A nanobody against a Bacteroidota PadR-family regulator

An isoleucine on one of the target's helices lies in the middle of this site, with a serine, an alanine and a proline nearby and charged side chains around the rim. The target is a transcription regulator PadR N-terminal domain-containing protein from Bacteroidota, possibly just one domain of it. The structures and binding outcomes here are all predictions, with no measurements behind them.

Target sequence: MKNLGNLEETVLLLVMIMDEPYGYAIADEYMAQTGQQISISAIHTVLMRLEKKGLIETKMDGATESRGGRRKKVCIATPSGKAIIQSLKENRMKLWSQVQGL

Starting nanobody: EVQLVESGGGLVQAGGSLRLSCAASGFTEDPPAMDWYRQAPGKQRVVVASITRGGTTFYSNSVKGRFTISRDNAKNTVYLQMNSLKPEDTAVYYCAALQFDDSGDLDQYWGQGTQVTVSS

The predicted pose of the binder on its target:
């Protein structure tokens, strides 16, 4: 059975979970949810790969309450990204349903 | 050899309907997702609808409620029913498939596209 890499899948899920997923926020949420450290550069690399595959898109945060003088690239899962996650979930549920003694 | 062949495009008046088809061949196993993309003149190609192997569907906000993606597993064909068409829907529509390779990377396969033109 083939899957996204664990990091790619986790980051795509975080994009779907979070209200305003952008690079630093995703890195923080990754560490909060998994207990594992990750660099912002690793997150940006994964986001670039997901975007190249059409699984996410980015848009600039408009005129906003985002203080600090910078606009943020907010990530949004595409229909394709949602479909891939759904397919991976279905495959896992199919296998989990065959596991006995839990 | 993987092939995706779109058909069903054409000229239609605003408010009208079209049904696109994408015949898929050459896959050794069903792709986890099949997509419809569109590319309007001067714009980047964007995904508008996707369907999983299991039949679950997802849509962009711009087409939700107007377009319906479906598949016929026996024919390896994916459809896009487009209703209540607007001039903004004018684009080349592409069928795409996502398939994992042996390394777990996700490869995209593309059709050649079919033109949809919606006149006001």
């Amino acid at each position: 059975m083939k899957n996204l890499g664990n990091l790619e899948e986790t980051v795509l899920l975080l994009v779907m979970i979070m209200d305003e997923p952008y690079g630093y926020a995703i890195a923080d949420e990754y560490m909060a949810q998994t207990g594992q450290q990750i660099s912002i550069s690793a997150i940006h690399t994964v986001l670039m790969r997901l975007e190249k595959k059409g699984l996410i898109e980015t848009k600039m945060d408009g005129a906003t309450e985002s203080r600090g003088g910078r606009r943020k690239k907010v990530c949004i899962a595409t229909p394709s990204g949602k479909a891939i996650i759904q397919s991976l979930k279905e495959n896992r549920m199919k296998l989990w349903s065959q596991v006995q003694g839990l | 050899e993987v092939q995706l062949v779109e058909s069903g495009g054409g000229l239609v008046q605003a408010g009208g309907s079209l049904r696109l088809s994408c015949a898929a061949s050459g896959f050794t196993e069903d792709p986890p997702a099949m997509d419809w993309y569109r590319q309007a003149p001067g714009k980047q190609r964007v995904v508008v609808a996707s369907i999983t192997r299991g039949g679950t569907t997802f849509y962009s906000n711009s087409v939700k409620g107007r377009f319906t993606i479906s598949r016929d597993n026996a024919k390896n064909t994916v459809y896009l029913q487009m209703n209540s068409l607007k001039p903004e829907d004018t684009a080349v529509y592409y069928c795409a498939a996502l398939q994992f390779d042996d390394s777990g990377d996700l490869d995209q396969y593309w059709g050649q596209g079919t033109q949809v033109t919606v006149s006001s």

Numbering runs sequentially along each chain, rather than by an antibody scheme. At the start, the nanobody's CDR1 and CDR3 meet over target I84, while CDR2 lies along the same helix between P79 and E90. CDR3 also reaches the target's N-terminus and K53. Each step makes one or more replacements in the parent, meaning the best design so far.

1. The first replacement is A to V at position 33, in CDR1, where the alanine rests against target I84. Predicted binding is greatly improved, and this variant becomes the parent. The valine covers target A83 as well as I84, and binder S50 gains a hydrogen bond to the backbone of target S80, although binder P32, L98 and F100 give up some contact. The added methyl groups probably fill space against the helix that alanine leaves empty.

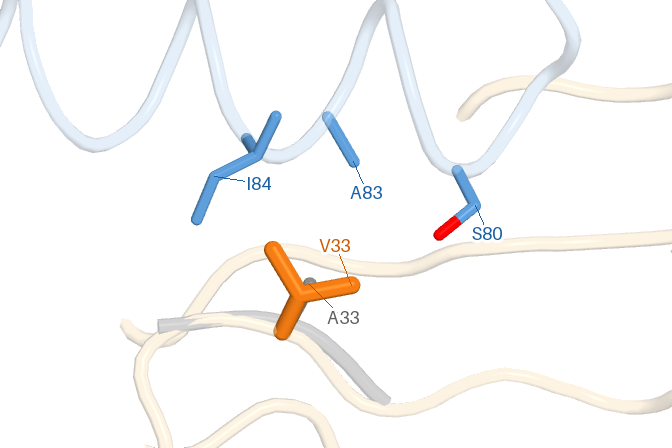
A to V at position 33, with the old side chain in gray, the new one in orange, and target S80, A83 and I84 in blue. In every panel, a dashed line is a polar contact in that particular model; some don't hold up in repeat predictions, and the text doesn't count them.

2. Next is T to I at position 56, in CDR2. The threonine leans on target Q86 and hydrogen-bonds to E90. Predicted binding is essentially unchanged, so the parent stays. Isoleucine keeps the Q86 contact but has no hydroxyl to offer E90, suggesting that this hydrogen bond is worth little or that extra nonpolar surface offsets its loss.

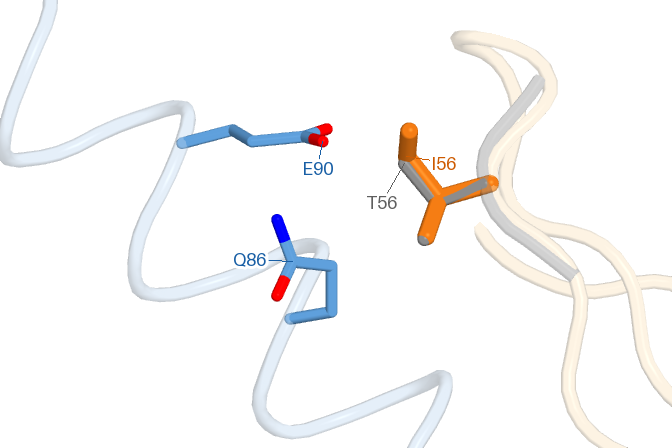
T to I at position 56, beside target Q86 and E90.

3. This step combines G to S at position 54 with D to E at position 105. The CDR2 glycine only grazes target E90, and the CDR3 aspartate has no stable partner. The pair outperforms the parent in silico and is carried forward. Binder S54 now hydrogen-bonds to target E90, while binder E105 forms salt bridges with target R49 and K53, presumably because an extra methylene brings its carboxylate within reach. Either replacement, or both, could account for the gain.

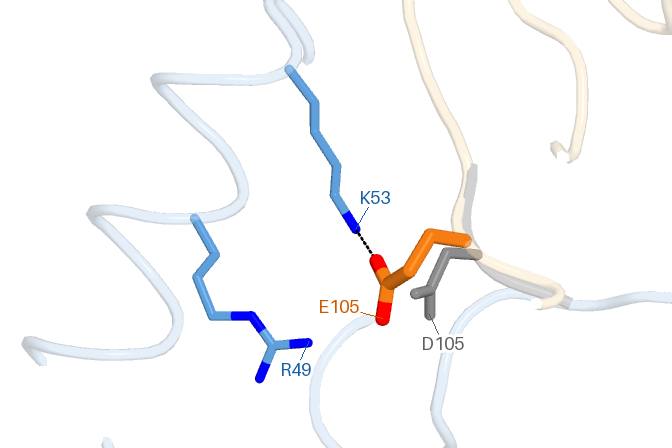
D to E at position 105, with target R49 and K53.

4. Three replacements come together: V to A at position 33, L to K at position 98 and E to D at position 105. In the parent, the valine covers target A83 and I84, the leucine brushes K53, L55, S80 and I84, and the glutamate pairs with R49 and K53. The variant is about level in silico and is not kept. It loses the A83 contact and the salt bridges, but binder K98 lies against target G54, L55, S80 and I84 and hydrogen-bonds to S80. Lysine, with its long nonpolar stem and polar tip, may be making up the difference.

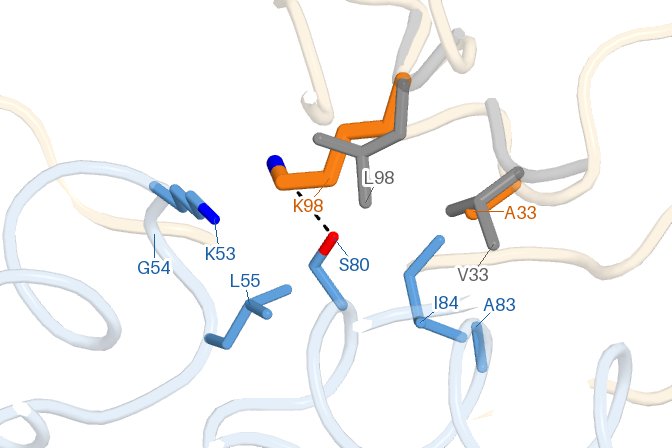
L to K at position 98 and V to A at position 33, with target K53, G54, L55, S80, A83 and I84.

5. Here the replacements are D to L at position 35 and Y to I at position 59. The aspartate hydrogen-bonds to target S80, and the tyrosine just reaches P79. Predicted binding is reduced. Leucine cannot make that bond, isoleucine has no steady contact, and binder S50 loses its hold on target P79 and S80. New hydrogen bonds from binder Y37 to target S80 and from binder T52 to target E90 apparently do not compensate. Losing the aspartate is the likelier cause, though the two replacements are not separated.

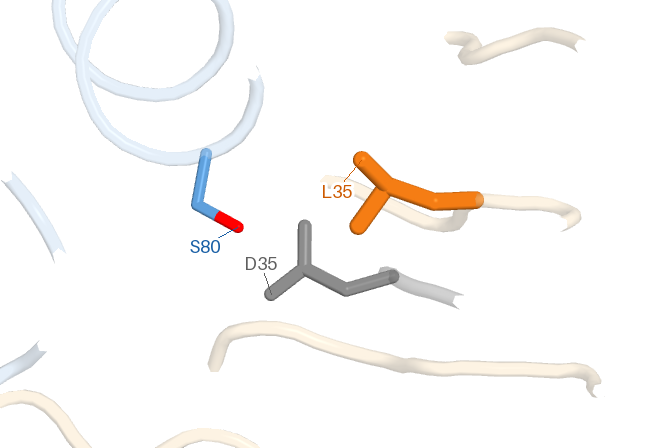
D to L at position 35, next to target S80.

6. This step makes D to N at position 30 and D to P at position 102. The first aspartate has no lasting contact, and the second only skims target K2. The pair is expected neither to help nor to hurt, and the parent is retained. Asparagine likewise finds no partner and proline still skims K2, so neither negative charge seems important here.

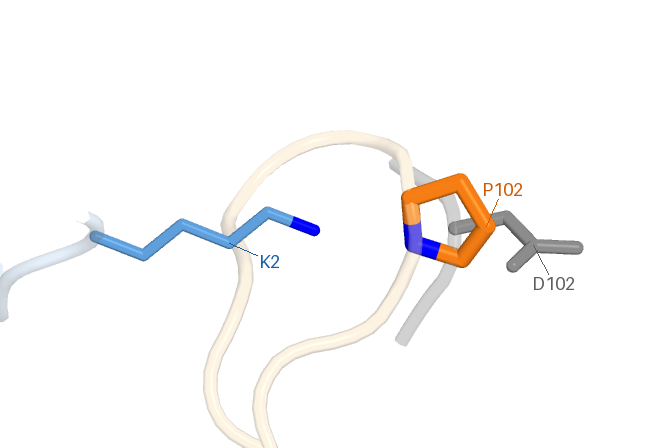
D to P at position 102, near target K2.

7. F to K at position 58 replaces a CDR2 ring that lies across target P79, K82, A83 and Q86. The variant underperforms in silico. The nanobody is modelled in a different orientation, with the lysine against target I40. The ring probably helps seat CDR2 on the helix, and a positive charge would be a poor neighbour for target K82.

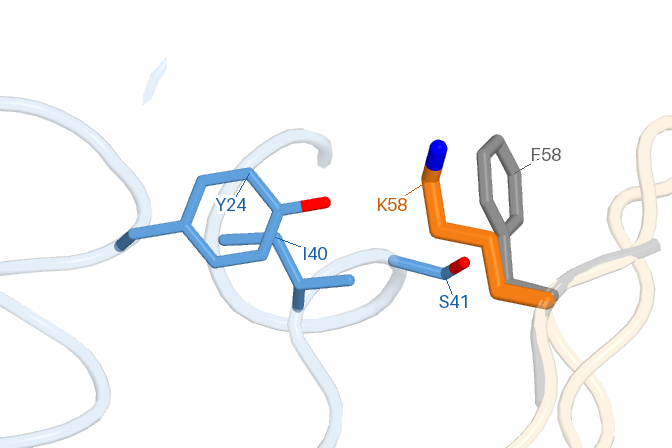
F to K at position 58, with the old binder laid onto the new pose and target Y24, I40 and S41 drawn.

8. Two CDR3 positions change, with L to Y at position 98 and D to L at position 101. The leucine lightly touches target K53, L55, S80 and I84, while the aspartate's backbone hydrogen-bonds to K2. Together they are expected to hurt. Tyrosine sits against target L55, S80 and I84 and bonds to the K53 backbone, but the new leucine loses the K2 bond and merely grazes N3. Binder P32, E105 and Q108 also lose contacts, so the larger ring may be fitting at its neighbours' expense, although position 101 could share the blame.

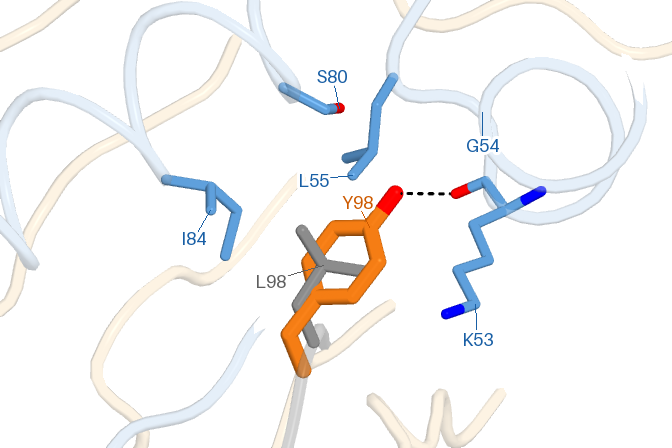
L to Y at position 98, among target K53, G54, L55, S80 and I84.

9. This step pairs V to A at position 33 with E to D at position 105. The valine contacts target A83 and I84, and the glutamate bridges to R49 and K53. Predicted binding is sharply reduced. Alanine keeps only I84, the salt bridges disappear, and binder S50 loses its bond to the target S80 backbone. The variant differs from that of step 4 only in lacking K98, so the lysine is predicted to help in this background.

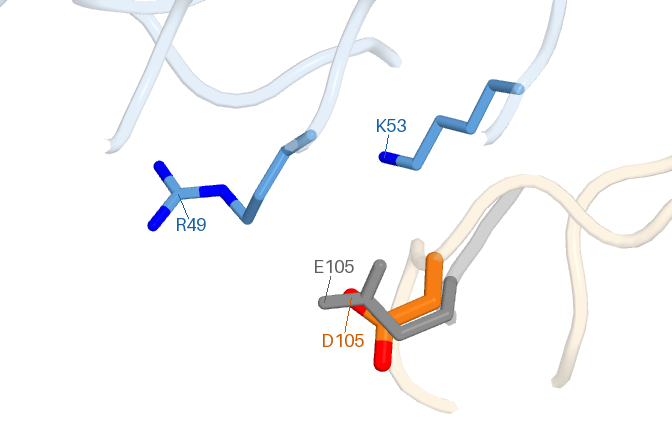
E to D at position 105, with target R49 and K53.

10. L to F at position 106 alters a CDR3 residue that nestles against target L4 and I84. The variant underperforms the parent by a wide margin in silico. The ring contacts target K53 and L55 instead, and binder P32 comes off I84, although binder L98 now meets it. Being hydrophobic seems insufficient here, and the spot probably needs leucine's size and branched shape.

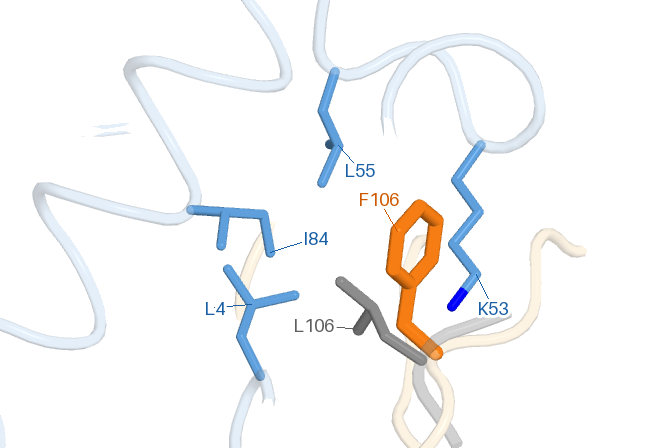
L to F at position 106, with target L4, K53, L55 and I84.

11. The replacements are D to P at position 30, T to P at position 57 and D to N at position 107. None of the old residues has a steady target contact. Predicted binding is improved, and all three pass into the new parent. The new residues make no steady contact either, so the contacts do not explain the gain. Prolines might stiffen the loops, or shedding negative charge might help, but neither idea is tested separately.

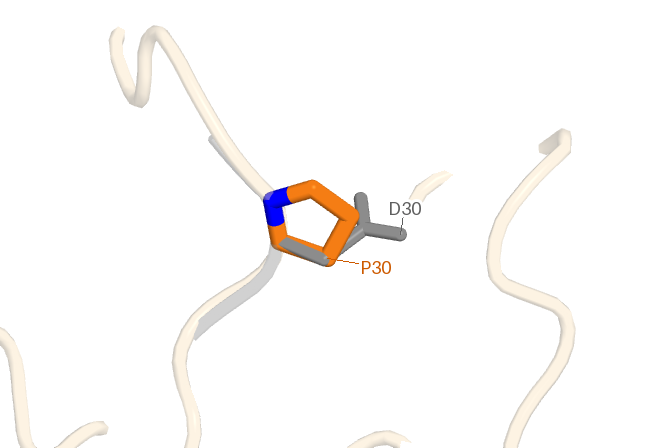
D to P at position 30, with no target residue close enough to draw.

12. Next come D to Q at position 35 and Y to W at position 59, where the aspartate bonds to target S80 and the tyrosine grazes P79. The combination is expected to hurt considerably. Glutamine still hydrogen-bonds to S80, and tryptophan has no stable partner. However, binder V47 loses target T78, and binder S50 loses target P79 and the S80 backbone. A bond to S80 is evidently not enough: the longer side chain may disturb the nearby fit, or the tryptophan may carry its own cost.

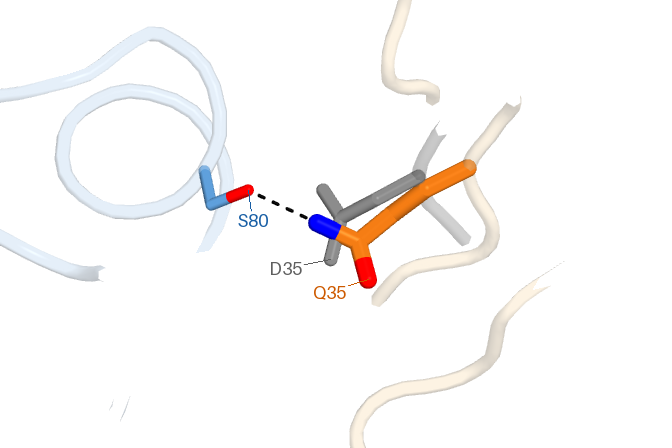
D to Q at position 35, next to target S80.

13. This step makes V to R at position 33 and F to W at position 100. The valine sits on target A83 and I84, and the phenylalanine on K2 and N3. Predicted binding falls steeply. The nanobody has no reliable modelled placement, so new contacts cannot be read. A long, charged arginine on a small nonpolar patch is a plausible cause, though the tryptophan may contribute.

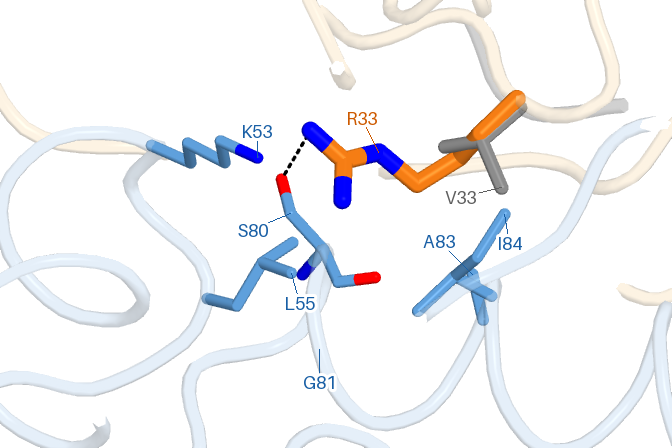
V to R at position 33, with target K53, L55, S80, G81, A83 and I84.

14. V to F at position 33 comes with Y to V at position 59 and L to W at position 106. The parent's valine and leucine share target I84 and also touch A83 and L4 respectively, while its tyrosine brushes P79. In silico the variant underperforms badly, and no dependable arrangement of the complex emerges. Two large rings probably overcrowd the space around I84, but no single replacement can be blamed.

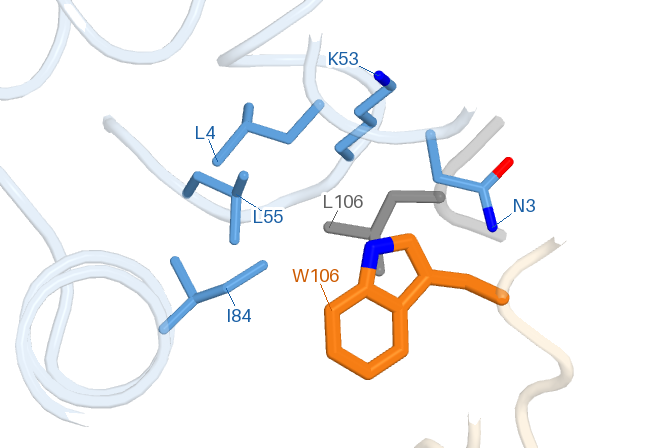
L to W at position 106, with target N3, L4, K53, L55 and I84.

15. D to T at position 35 changes only the residue that hydrogen-bonds to target S80 from CDR1. Predicted binding is reduced. Threonine hardly reaches S80, and binder Q108 lets go of target K53. Taken with the leucine and glutamine variants, this suggests that aspartate's particular reach and charge matter more than polarity alone.

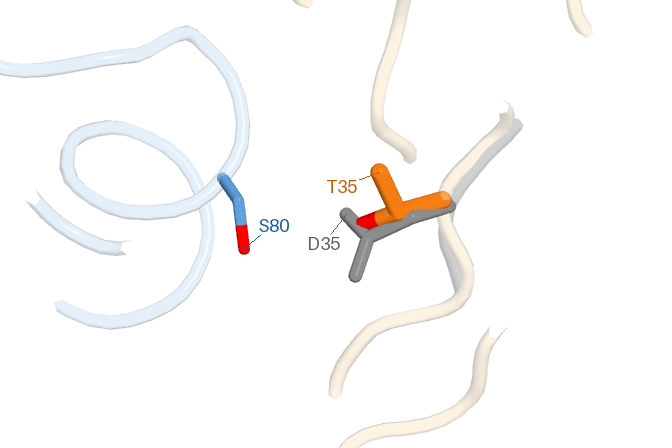
D to T at position 35, next to target S80.

16. With F to A at position 58, the residue replaced is the ring spanning target P79, K82, A83 and Q86. This is expected to hurt. Alanine retains only P79. Since no charge is introduced this time, the loss of the ring's broad coverage is a likely explanation common to both the alanine and lysine results.

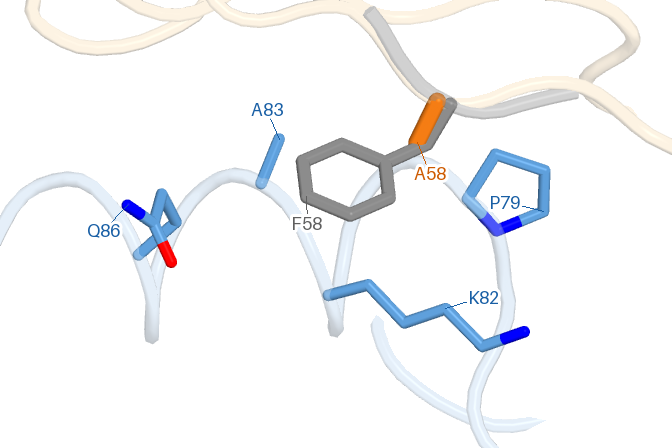
F to A at position 58, with target P79, K82, A83 and Q86.

17. This step combines S to Q at position 50, E to Y at position 105 and Q to E at position 108. The serine touches target P79 and bonds to the S80 backbone. The glutamate pairs with target R49 and K53, close to the like-charged E8, and the glutamine rests on K53 and bonds to its backbone. Predicted binding is greatly reduced, and the docking is too uncertain to interpret. Crowding at position 50, lost salt bridges and the removal of a hydrogen-bond donor at position 108 could each contribute.

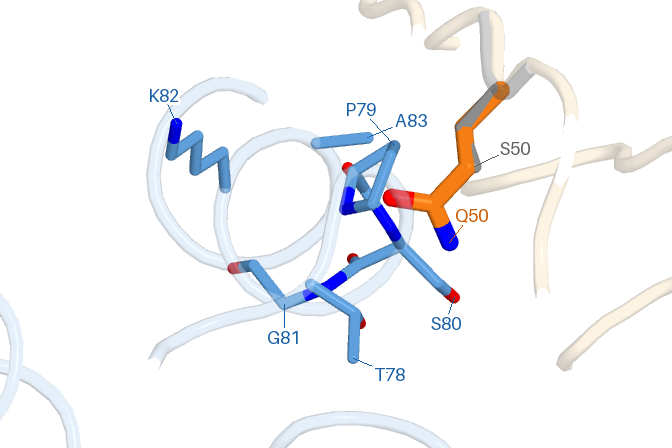
S to Q at position 50, with the variant laid onto the earlier design's pose beside target T78 through A83.

18. L to Q at position 106 exchanges the leucine on target L4 and I84 for a polar residue of similar size. The variant strongly underperforms in silico. Glutamine turns to target K53 and bonds to its backbone, while binder P32, D101 and E105 lose their links to target I84, K2 and K53 respectively. As with phenylalanine, leaving L4 and I84 appears to cost far more than the new contacts return.

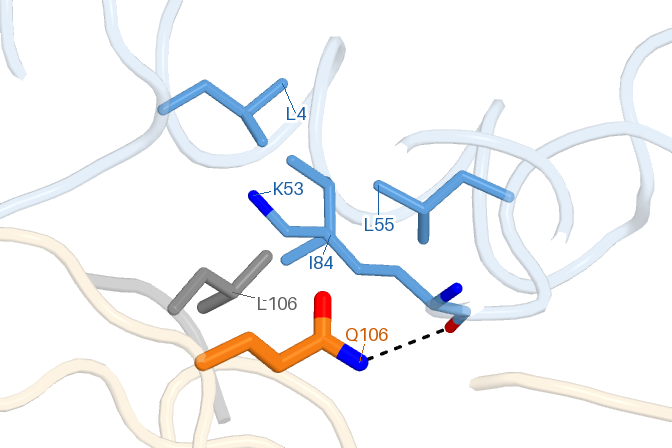
L to Q at position 106, with target L4, K53, L55 and I84.

19. The replacements here are V to I at position 33, Y to G at position 59 and L to E at position 98. The valine covers target A83 and I84, the tyrosine grazes P79, and the leucine sits loosely by K53, L55, S80 and I84. The set is expected to hurt severely, and the model gives no trustworthy complex. A carboxylate near nonpolar target residues, a glycine loosening the binder's strand and extra bulk at position 33 are all possible reasons.

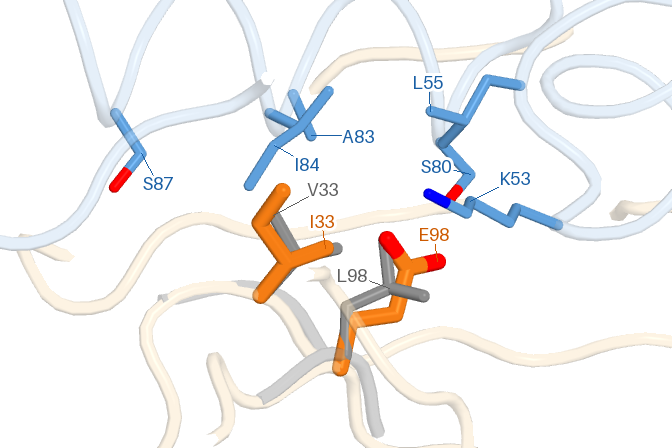
V to I at position 33 and L to E at position 98, with the variant laid onto the earlier design's pose beside target K53, L55, S80, A83, I84 and S87.

The best design of the series is the one from step 11, which far outperforms the start in silico and has a confidently modelled interface. It differs from the start in carrying P30, V33, S54, P57, E105 and N107.

Final nanobody: EVQLVESGGGLVQAGGSLRLSCAASGFTEPPPVMDWYRQAPGKQRVVVASITRSGTPFYSNSVKGRFTISRDNAKNTVYLQMNSLKPEDTAVYYCAALQFDDSGELNQYWGQGTQVTVSS

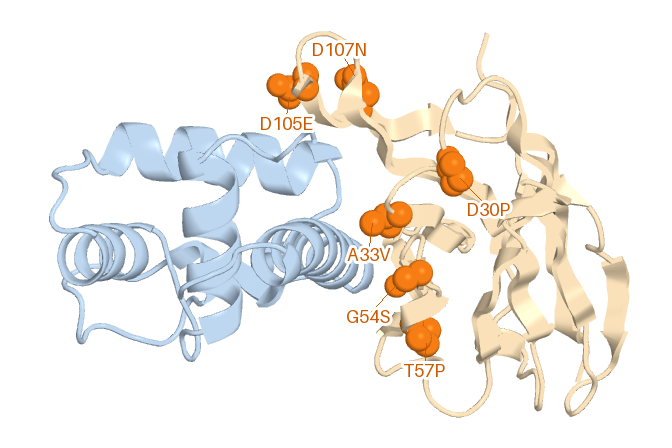
The whole final complex, with the target in pale blue, the binder in pale orange and the side chains that differ from the start as orange spheres.

For this target, the predictions favor closely fitted, medium-sized nonpolar side chains around I84: valine at binder position 33 and leucine at 106. Along the target helix they favor phenylalanine at binder position 58, with aspartate at 35 and a small serine at 50 bonding to target S80. At the rim, binder E105 reaches target R49 and K53 and binder S54 reaches target E90, although their benefit is seen only jointly. The same caution applies to binder P30, P57 and N107, which make no steady contact. Lysine at binder position 98 helps alongside A33 and D105 but is untested in the best design, and positions 56 and 102 tolerate the replacements tried.

The predictions argue against removing the ring at binder position 58, replacing the aspartate at 35, or putting an aromatic or polar residue at 106. Anything larger than valine at 33 is also suspect, though seen only in combinations. An added hydrogen bond is a poor trade when it comes with a worse fit around target S80 and I84.